User: The target is a structural head protein: MSTVAQLSIYVKQFVRLNLKDEDVILTDGEKWNIFVLNKNKLLIRDSDRIVVTTIDYDSFGKIIKIDHSDFVNSSMATDKAYEVLKTYIAHRYGV
The starting antibody Fv is: VH: EVKLVESGPELKKPGETVKISCKASGFTFTDYDINWVKQAPGKGLKWMGWIDADKGKPTYADDFKGRFAFSLETSASTAYLQINNLKNEDTATYFCARQDKRDDSMDYWGQGTTLTVSS VL: DIVMTQAPATLSVTPGDRVSLSCRASQSILVVLYWYQQKSHESPRLLLKYAENLASGIPSRFSGSGSGSDFTLTINSVEPEDVGMYYCQNFYNRRITFGGGTKLEIK

Modelled complex:
């Protein structure tokens, strides 16, 4: 299963559970942030509030588009977005 | 009610020093960054930098490293811009603006302080 | 550093016109773009955040669109009170850059 397919699962859960903006602390101690824009776009932000990834999604959480900052390798940025969102959901609602 | 009130107009000569104040009210001062923005007569907005109102740590835009200093008086909810060794090109209106740490917008601005530097 | 280019420099319109103001970044800034209005002799006023979100108290005739490097501010039906300067602004790598501005005036 691709990282995008895995990410799609968690975006759908995010929408279904009506989750909100939150700071996320990863297992290595890095601080990240999920910012929800217009109930249709997630911004994944680093510890300096720099937007690294945007995820456009529909009302059911189906991903429409993913964009990454020019700073980062897109594959690595997709993996990071997955880690952030997975960590958020696991922390808030158990494993 | 959120307000940023800047000090009044200044008339200075080259080589002098000015200190402009920006007094905040209606919000928790330490939850925001205070930005300074220069607007020369007839020109656009130019970002000078910010100061973290909680930690007091300034960040300066490259063109404003040197003669410019940001500071705080946290007990008075006041930010300061000091300009040393004034030059004619420092003639401008100087705005303070608070920066919302959640969305990074500059949502409230001071009324501006007009500085005139002339021989 | 990111260069922000606004076009046109001046836009002369009739009240009721639908107008669009362009802002281009020299590289992608995703959606991290803000729009400000500055009327003559006033301080700037936040209009839009993250390219498309109206700030509190801003009339619904203002809207924004774009992502990446190409952004548009639209005024659906211009009113005489909309006369002034319009600036876009990015927030990139802990730095802020304003565009050069677009002057909106009434014919």
């Amino acid at each position: 299963m691709s990282t995008v397919a895995q990410l799609s699962i968690y975006v759908k859960q995010f929408v279904r559970l009506n989750l909100k903006d939150e700071d996320v602390i990863l297992t290595d101690g890095e601080k990240w942030n999920i910012f929800v824009l217009n109930k249709n776009k997630l911004l994944i932000r680093d510890s300096d509030r720099i937007v690294v990834t945007t995820i456009d999604y529909d009302s059911f959480g189906k991903i429409i588009k993913i964009d990454h900052s020019d700073f980062v390798n897109s594959s690595m940025a997709t993996d990071k977005a997955y880690e952030v969102l997975k960590t958020y959901i696991a922390h808030r609602y158990g494993v | 009610e959120v307000k940023l009130v800047e000090s009044g107009p200044e008339l200075k000569k080259p080589g002098e020093t000015v200190k402009i104040s920006c007094k905040a009210s209606g919000f928790t001062f330490t939850d925001y960054d205070i930005n300074w923005v220069k607007q020369a007569p007839g020109k656009g907005l130019k970002w000078m930098g910010w100061i973290d109102a909680d930690k007091g740590k300034p960040t300066y835009a490259d063109d404003f490293k040197g003669r410019f200093a940001f500071s705080l008086e946290t007990s008075a909810s006041t930010a300061y811009l000091q300009i040393n060794n004034l030059k004619n090109e420092d003639t401008a209106t100087y705005f303070c603006a608070r920066q919302d740490k959640r969305d990074d917008s500059m949502d409230y601005w001071g009324q501006g302080t007009t500085l005139t530097v002339s021989s | 550093d990111i260069v922000m280019t606004q076009a046109p420099a001046t836009l002369s319109v009739t009240p009721g016109d639908r107008v669009s103001l362009s802002c281009r970044a020299s590289q992608s800034i995703l959606v991290v773009l803000y729009w400000y209005q500055q009327k003559s002799h006033e301080s700037p006023r936040l209009l839009l955040k993250y390219a498309e979100n109206l700030a509190s108290g801003i009339p619904s005739r203002f809207s924004g669109s774009g992502s990446g490097s190409d952004f548009t501010l639209t005024i659906n039906s211009v009113e005489p009170e909309d006369v002034g300067m319009y600036y876009c602004q990015n927030f990139y790598n802990r730095r802020i850059t304003f565009g050069g501005g677009t002057k909106l005036e009434i014919k």
How does it sit?

Model: All structures and outcomes here come from computer prediction, not measurement. H: and L: mark the binder's heavy and light chains, each numbered sequentially; unprefixed residues are the target's.

L:Y50 lies across the strand residues F35, L37 and L43, while L:L30 nestles among V51, T54 and D67 to S69. L:Y92 rests on F71. At a charged loop, L:R94 pairs with D48, and H:D33 and H:D104 pair with R49. H:R102 leans on F35 and makes a backbone hydrogen bond with R45.

User: What happens with H:R102→Q, H:D103→I and L:L30→F?

Model: This design ranks far worse than the starting baseline. It has no reliable placement on the target, so its new contacts are unknown. H:D103 only grazed F35 and R45, making the better-connected H:R102 and L:L30 likelier suspects, but the changes can't be separated.

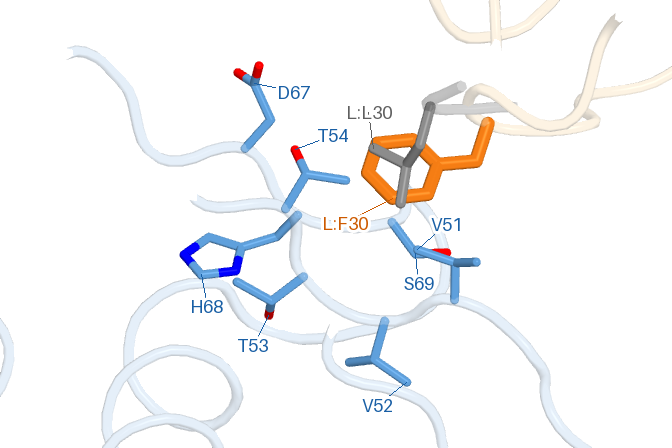
L:L30→F near V51, T54 and D67 to S69, with the old side chain gray, the new one orange and target residues blue. These views use one predicted model apiece and draw its polar contacts as dashes; the text counts only contacts that most of the models share.

User: And H:R102→L with L:L30→I?

Model: A much weaker binder is expected, again without a trustworthy pose. Leucine lacks arginine's reach and charge beside F35, and isoleucine branches closer to the backbone, which may fit poorly against T54 and H68. Either could be responsible.

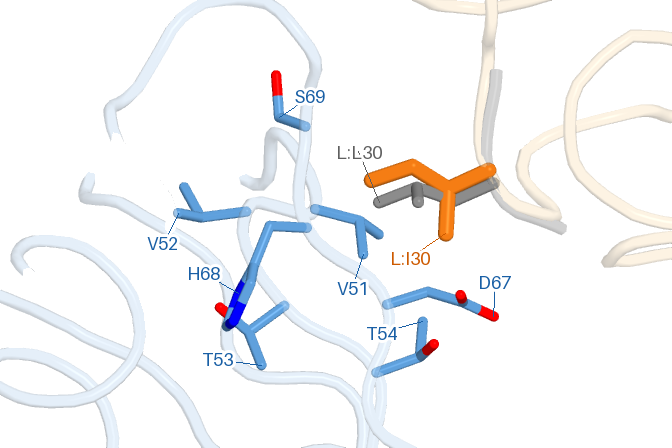
L:L30→I near V51, T54 and D67 to S69.

User: What about H:K101→E?

Model: It ranks about level, so the baseline stays. Glutamate keeps the backbone hydrogen bond with R49 but loses lysine's packing there. Despite the opposite charges, no salt bridge forms.

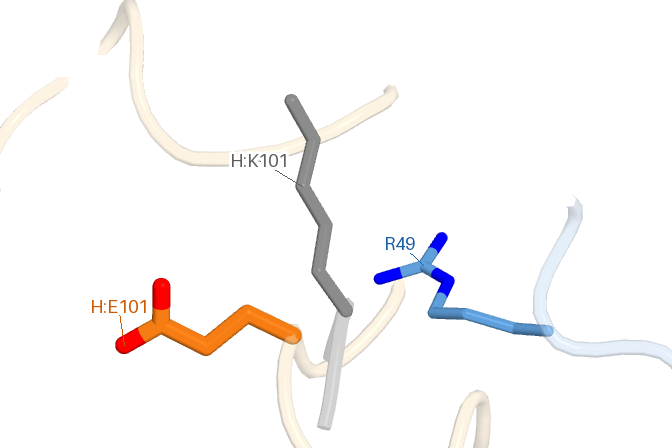
H:K101→E beside R49.

User: How does H:D104→Q fare?

Model: It ranks better and becomes the baseline. Aspartate had a salt bridge to R49, whereas glutamine only brushes D48 and R49. The H:D33 bridge and H:K101 packing with R49 vanish too. These losses don't explain the gain, though removing a negative charge near D48 might help.

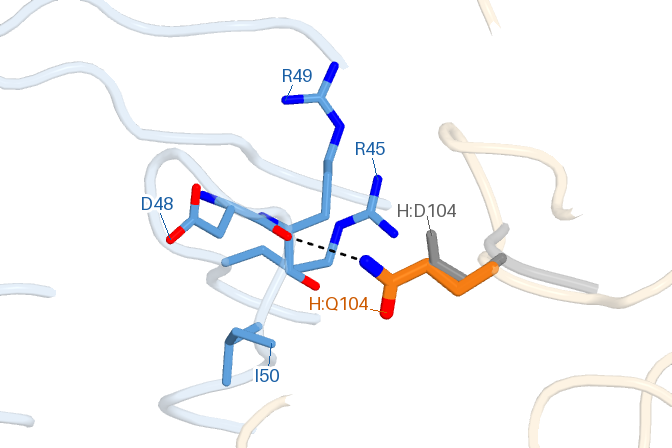
H:D104→Q near R45, D48, R49 and I50.

User: Suppose we combine H:K101→Q, L:Y50→L and L:R94→N?

Model: That ranks far worse, and the binder finds no dependable position. H:K101 was only skimming R49, but L:Y50 covered the hydrophobic strand patch and L:R94 engaged D48 and I50. Losing the ring, the charge at L:94, or both is a plausible cause.

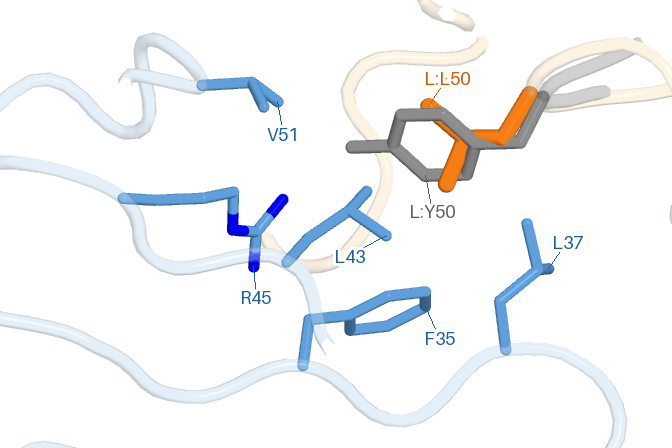
L:Y50→L near F35, L37, L43 and R45.

User: What of H:K101→E, L:Y50→F and L:F91→Y?

Model: Together they are expected to give a stronger binder, and all enter the baseline. H:E101 now forms a salt bridge with R49. L:F50 gives up tyrosine's hydrogen bond to R45 but still covers F35, L37 and L43. L:Y91 keeps the contact with I50, and hydrogen-bonds to D48's backbone. Elsewhere, L:R94 gains a bridge to D46, while L:V31 leaves L43 and L:N53 leaves L37. No single change can take the credit.

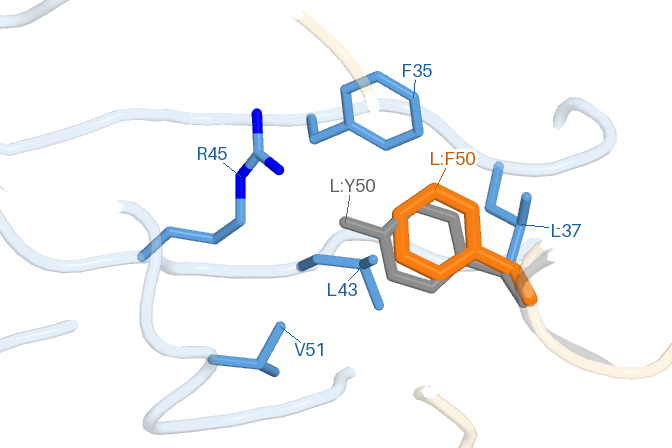
L:Y50→F near F35, L37, L43 and R45.

User: Does H:F29→L matter?

Model: The ranking is essentially unchanged, and the baseline stands. Neither side chain has lasting contact with the target.

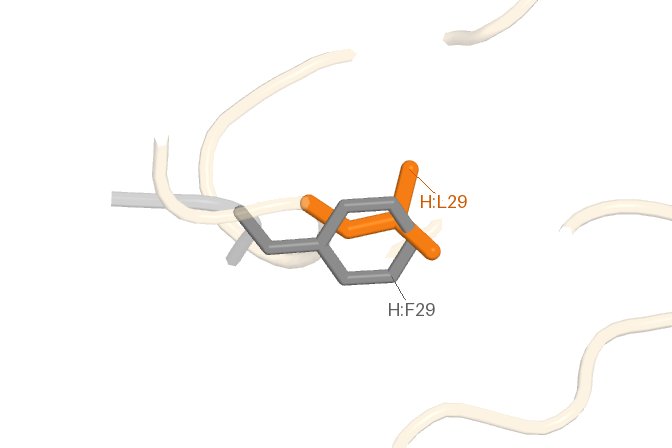
H:F29→L, with no target residue close enough to draw.

User: And L:F50→I?

Model: Expect a far weaker binder. Isoleucine still touches F35, L37 and L43, and L:N53 even regains L37, so the contacts alone don't explain it. A broad, flat ring probably covers this patch better than a smaller branched side chain, which also fits the earlier design containing leucine here.

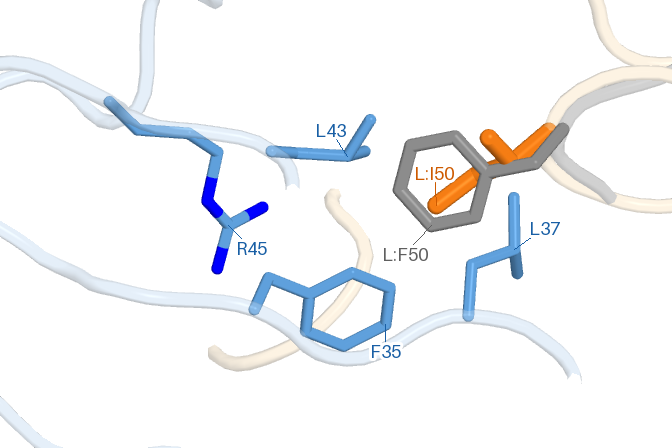
L:F50→I against F35, L37 and L43.

User: How about L:L30→R with L:R94→K?

Model: The pair ranks far worse. L:R30 hydrogen-bonds to H68's backbone and touches S69, but abandons leucine's packing against V51, T54, D67 and H68. L:K94 holds D48 yet loses D46 and I50. Both sites are thinned out, so the blame can't be assigned.

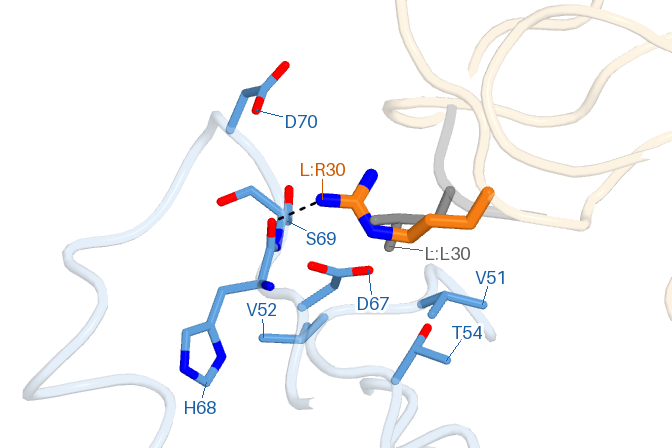
L:L30→R near V51, T54 and D67 to D70.

User: What does L:S28→K do?

Model: It ranks much the same and isn't kept. Serine hardly reached D70; lysine rests against it, forms salt bridges with D67 and D70, and hydrogen-bonds to H68's backbone. Meanwhile L:R94 loses D46 and I50, which may cancel the benefit.

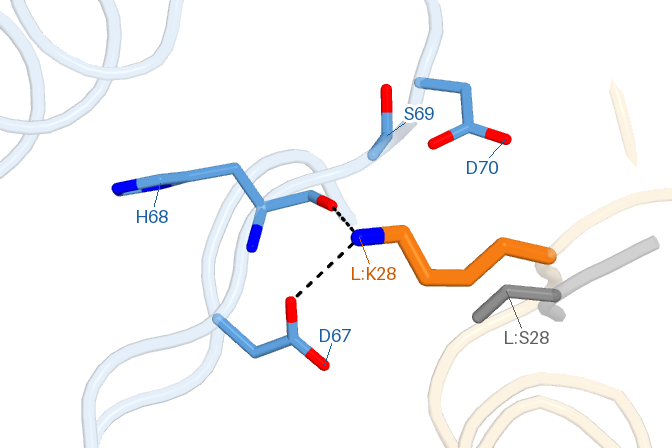
L:S28→K beside D67, H68 and D70.

User: And L:R94→Q?

Model: The design is expected to bind far more weakly. Glutamine still touches and hydrogen-bonds to D48, but the salt bridges to D46 and D48 and the contact with I50 are gone. This isolated change suggests that the acidic loop needs a positive partner, with arginine's long, forked side chain suited to spanning both aspartates.

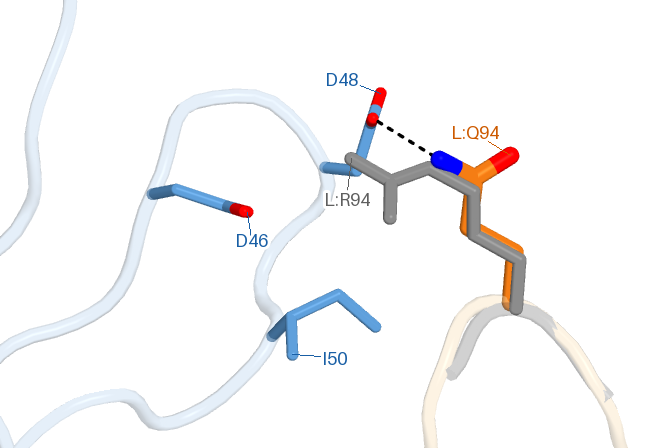
L:R94→Q beside D46, D48 and I50.

User: What comes of L:Y92→I?

Model: It ranks better and is carried forward. Tyrosine lay against F71, while isoleucine only skims V51, S69 and F71. The framework residue L:I2 now meets F71, and L:R94 loses its packing against D48. Perhaps the smaller side chain lets F71 settle closer to the light chain.

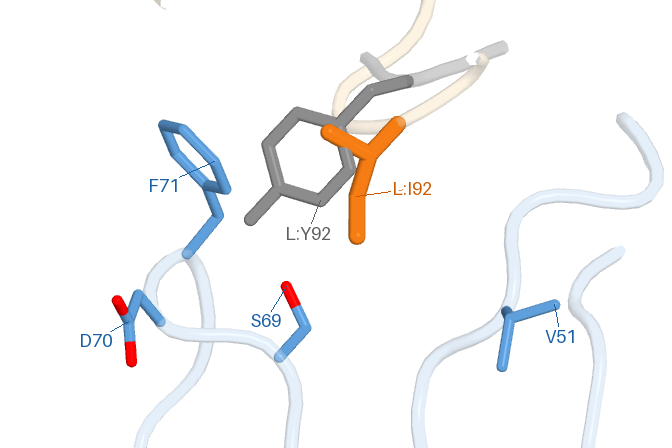
L:Y92→I near V51, S69 and F71.

User: And L:Y91→K with L:R95→L?

Model: A stronger binder is predicted, so both join the baseline. L:K91 keeps the contact with I50 but drops the hydrogen bond to D48's backbone. Neither residue at L:95 steadily contacts the target. L:I92 closes onto F71, while L:L30 loses V51 and H:E101 loses its backbone hydrogen bond with R49. Moving a positive charge nearer the acidic loop may help, but neither change is tested alone.

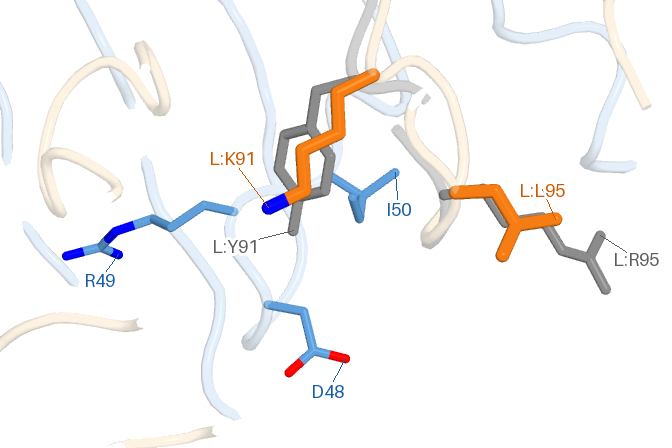
L:Y91→K and L:R95→L, shown with D48, R49 and I50.

User: What about H:D103→E?

Model: Its rank hardly moves, leaving the baseline in place. Aspartate only grazed R45; the longer glutamate reaches F35, and L:L30 regains V51. These additions bring no evident advantage.

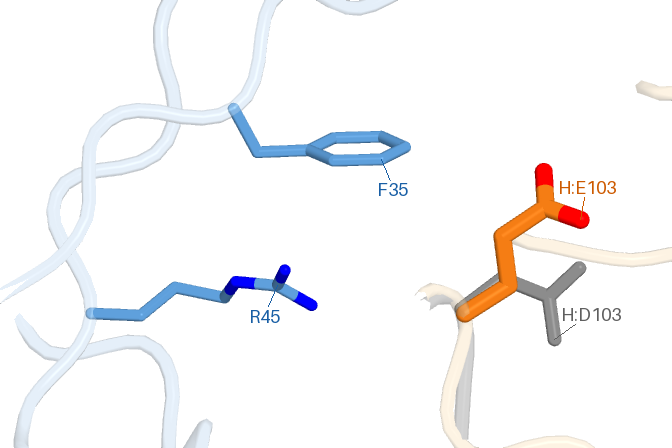
H:D103→E near F35 and R45.

User: And H:R102→K?

Model: It is expected to bind about as well, and arginine stays. Lysine loses arginine's salt bridge to D21 but preserves the F35 contact and the backbone hydrogen bond with R45. That suggests the bridge is dispensable and either long, basic side chain serves.

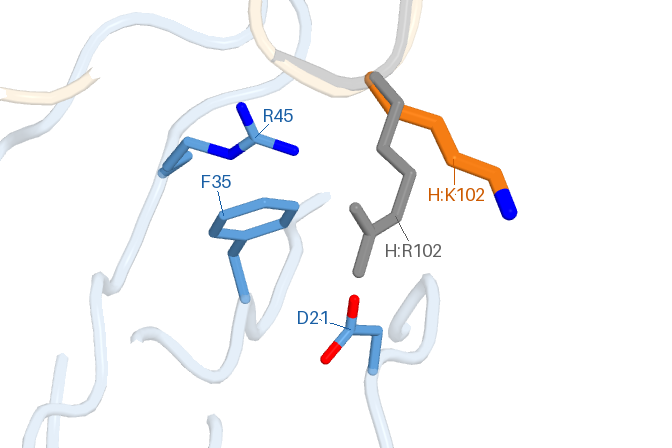
H:R102→K near D21, F35 and R45.

User: Which design comes out best overall?

Model: The best is: VH: EVKLVESGPELKKPGETVKISCKASGFTFTDYDINWVKQAPGKGLKWMGWIDADKGKPTYADDFKGRFAFSLETSASTAYLQINNLKNEDTATYFCARQDERDQSMDYWGQGTTLTVSS VL: DIVMTQAPATLSVTPGDRVSLSCRASQSILVVLYWYQQKSHESPRLLLKFAENLASGIPSRFSGSGSGSDFTLTINSVEPEDVGMYYCQNKINRLITFGGGTKLEIK

It carries H:K101→E, H:D104→Q, L:Y50→F, L:F91→K, L:Y92→I and L:R95→L. It ranks far better than the start, and its interface is predicted with confidence.

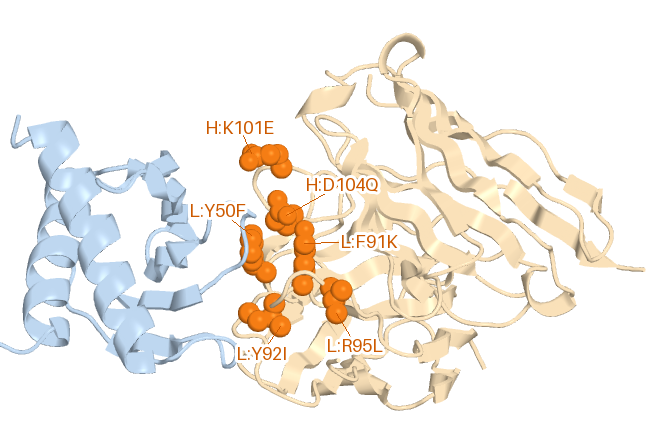
The whole final complex, with the target pale blue, the binder pale orange and side chains that differ from the start as orange spheres.

User: So what does this target want from a binder?

Model: The predictions most clearly favor an aromatic ring at L:50 over F35, L37 and L43, and arginine at L:94 facing D46, D48 and I50. They also lean toward leucine at L:30, against T54 and D67 to S69, and a long, basic residue at H:102 beside F35. That evidence is softer, because every poorly ranked replacement at those two positions comes with other changes.

Around this core, they favor isoleucine over tyrosine at L:92, with F71 held by L:I2, L:Q27, L:I92 and L:N93, and neutral glutamine over aspartate at H:104. H:E101 pairing with R49 and L:K91 against I50 are supported only in combination.

Avoid trading the L:50 ring for a branched side chain or neutralizing L:94. Don't assume that extra salt bridges help, either: adding them at L:28 brings no predicted gain.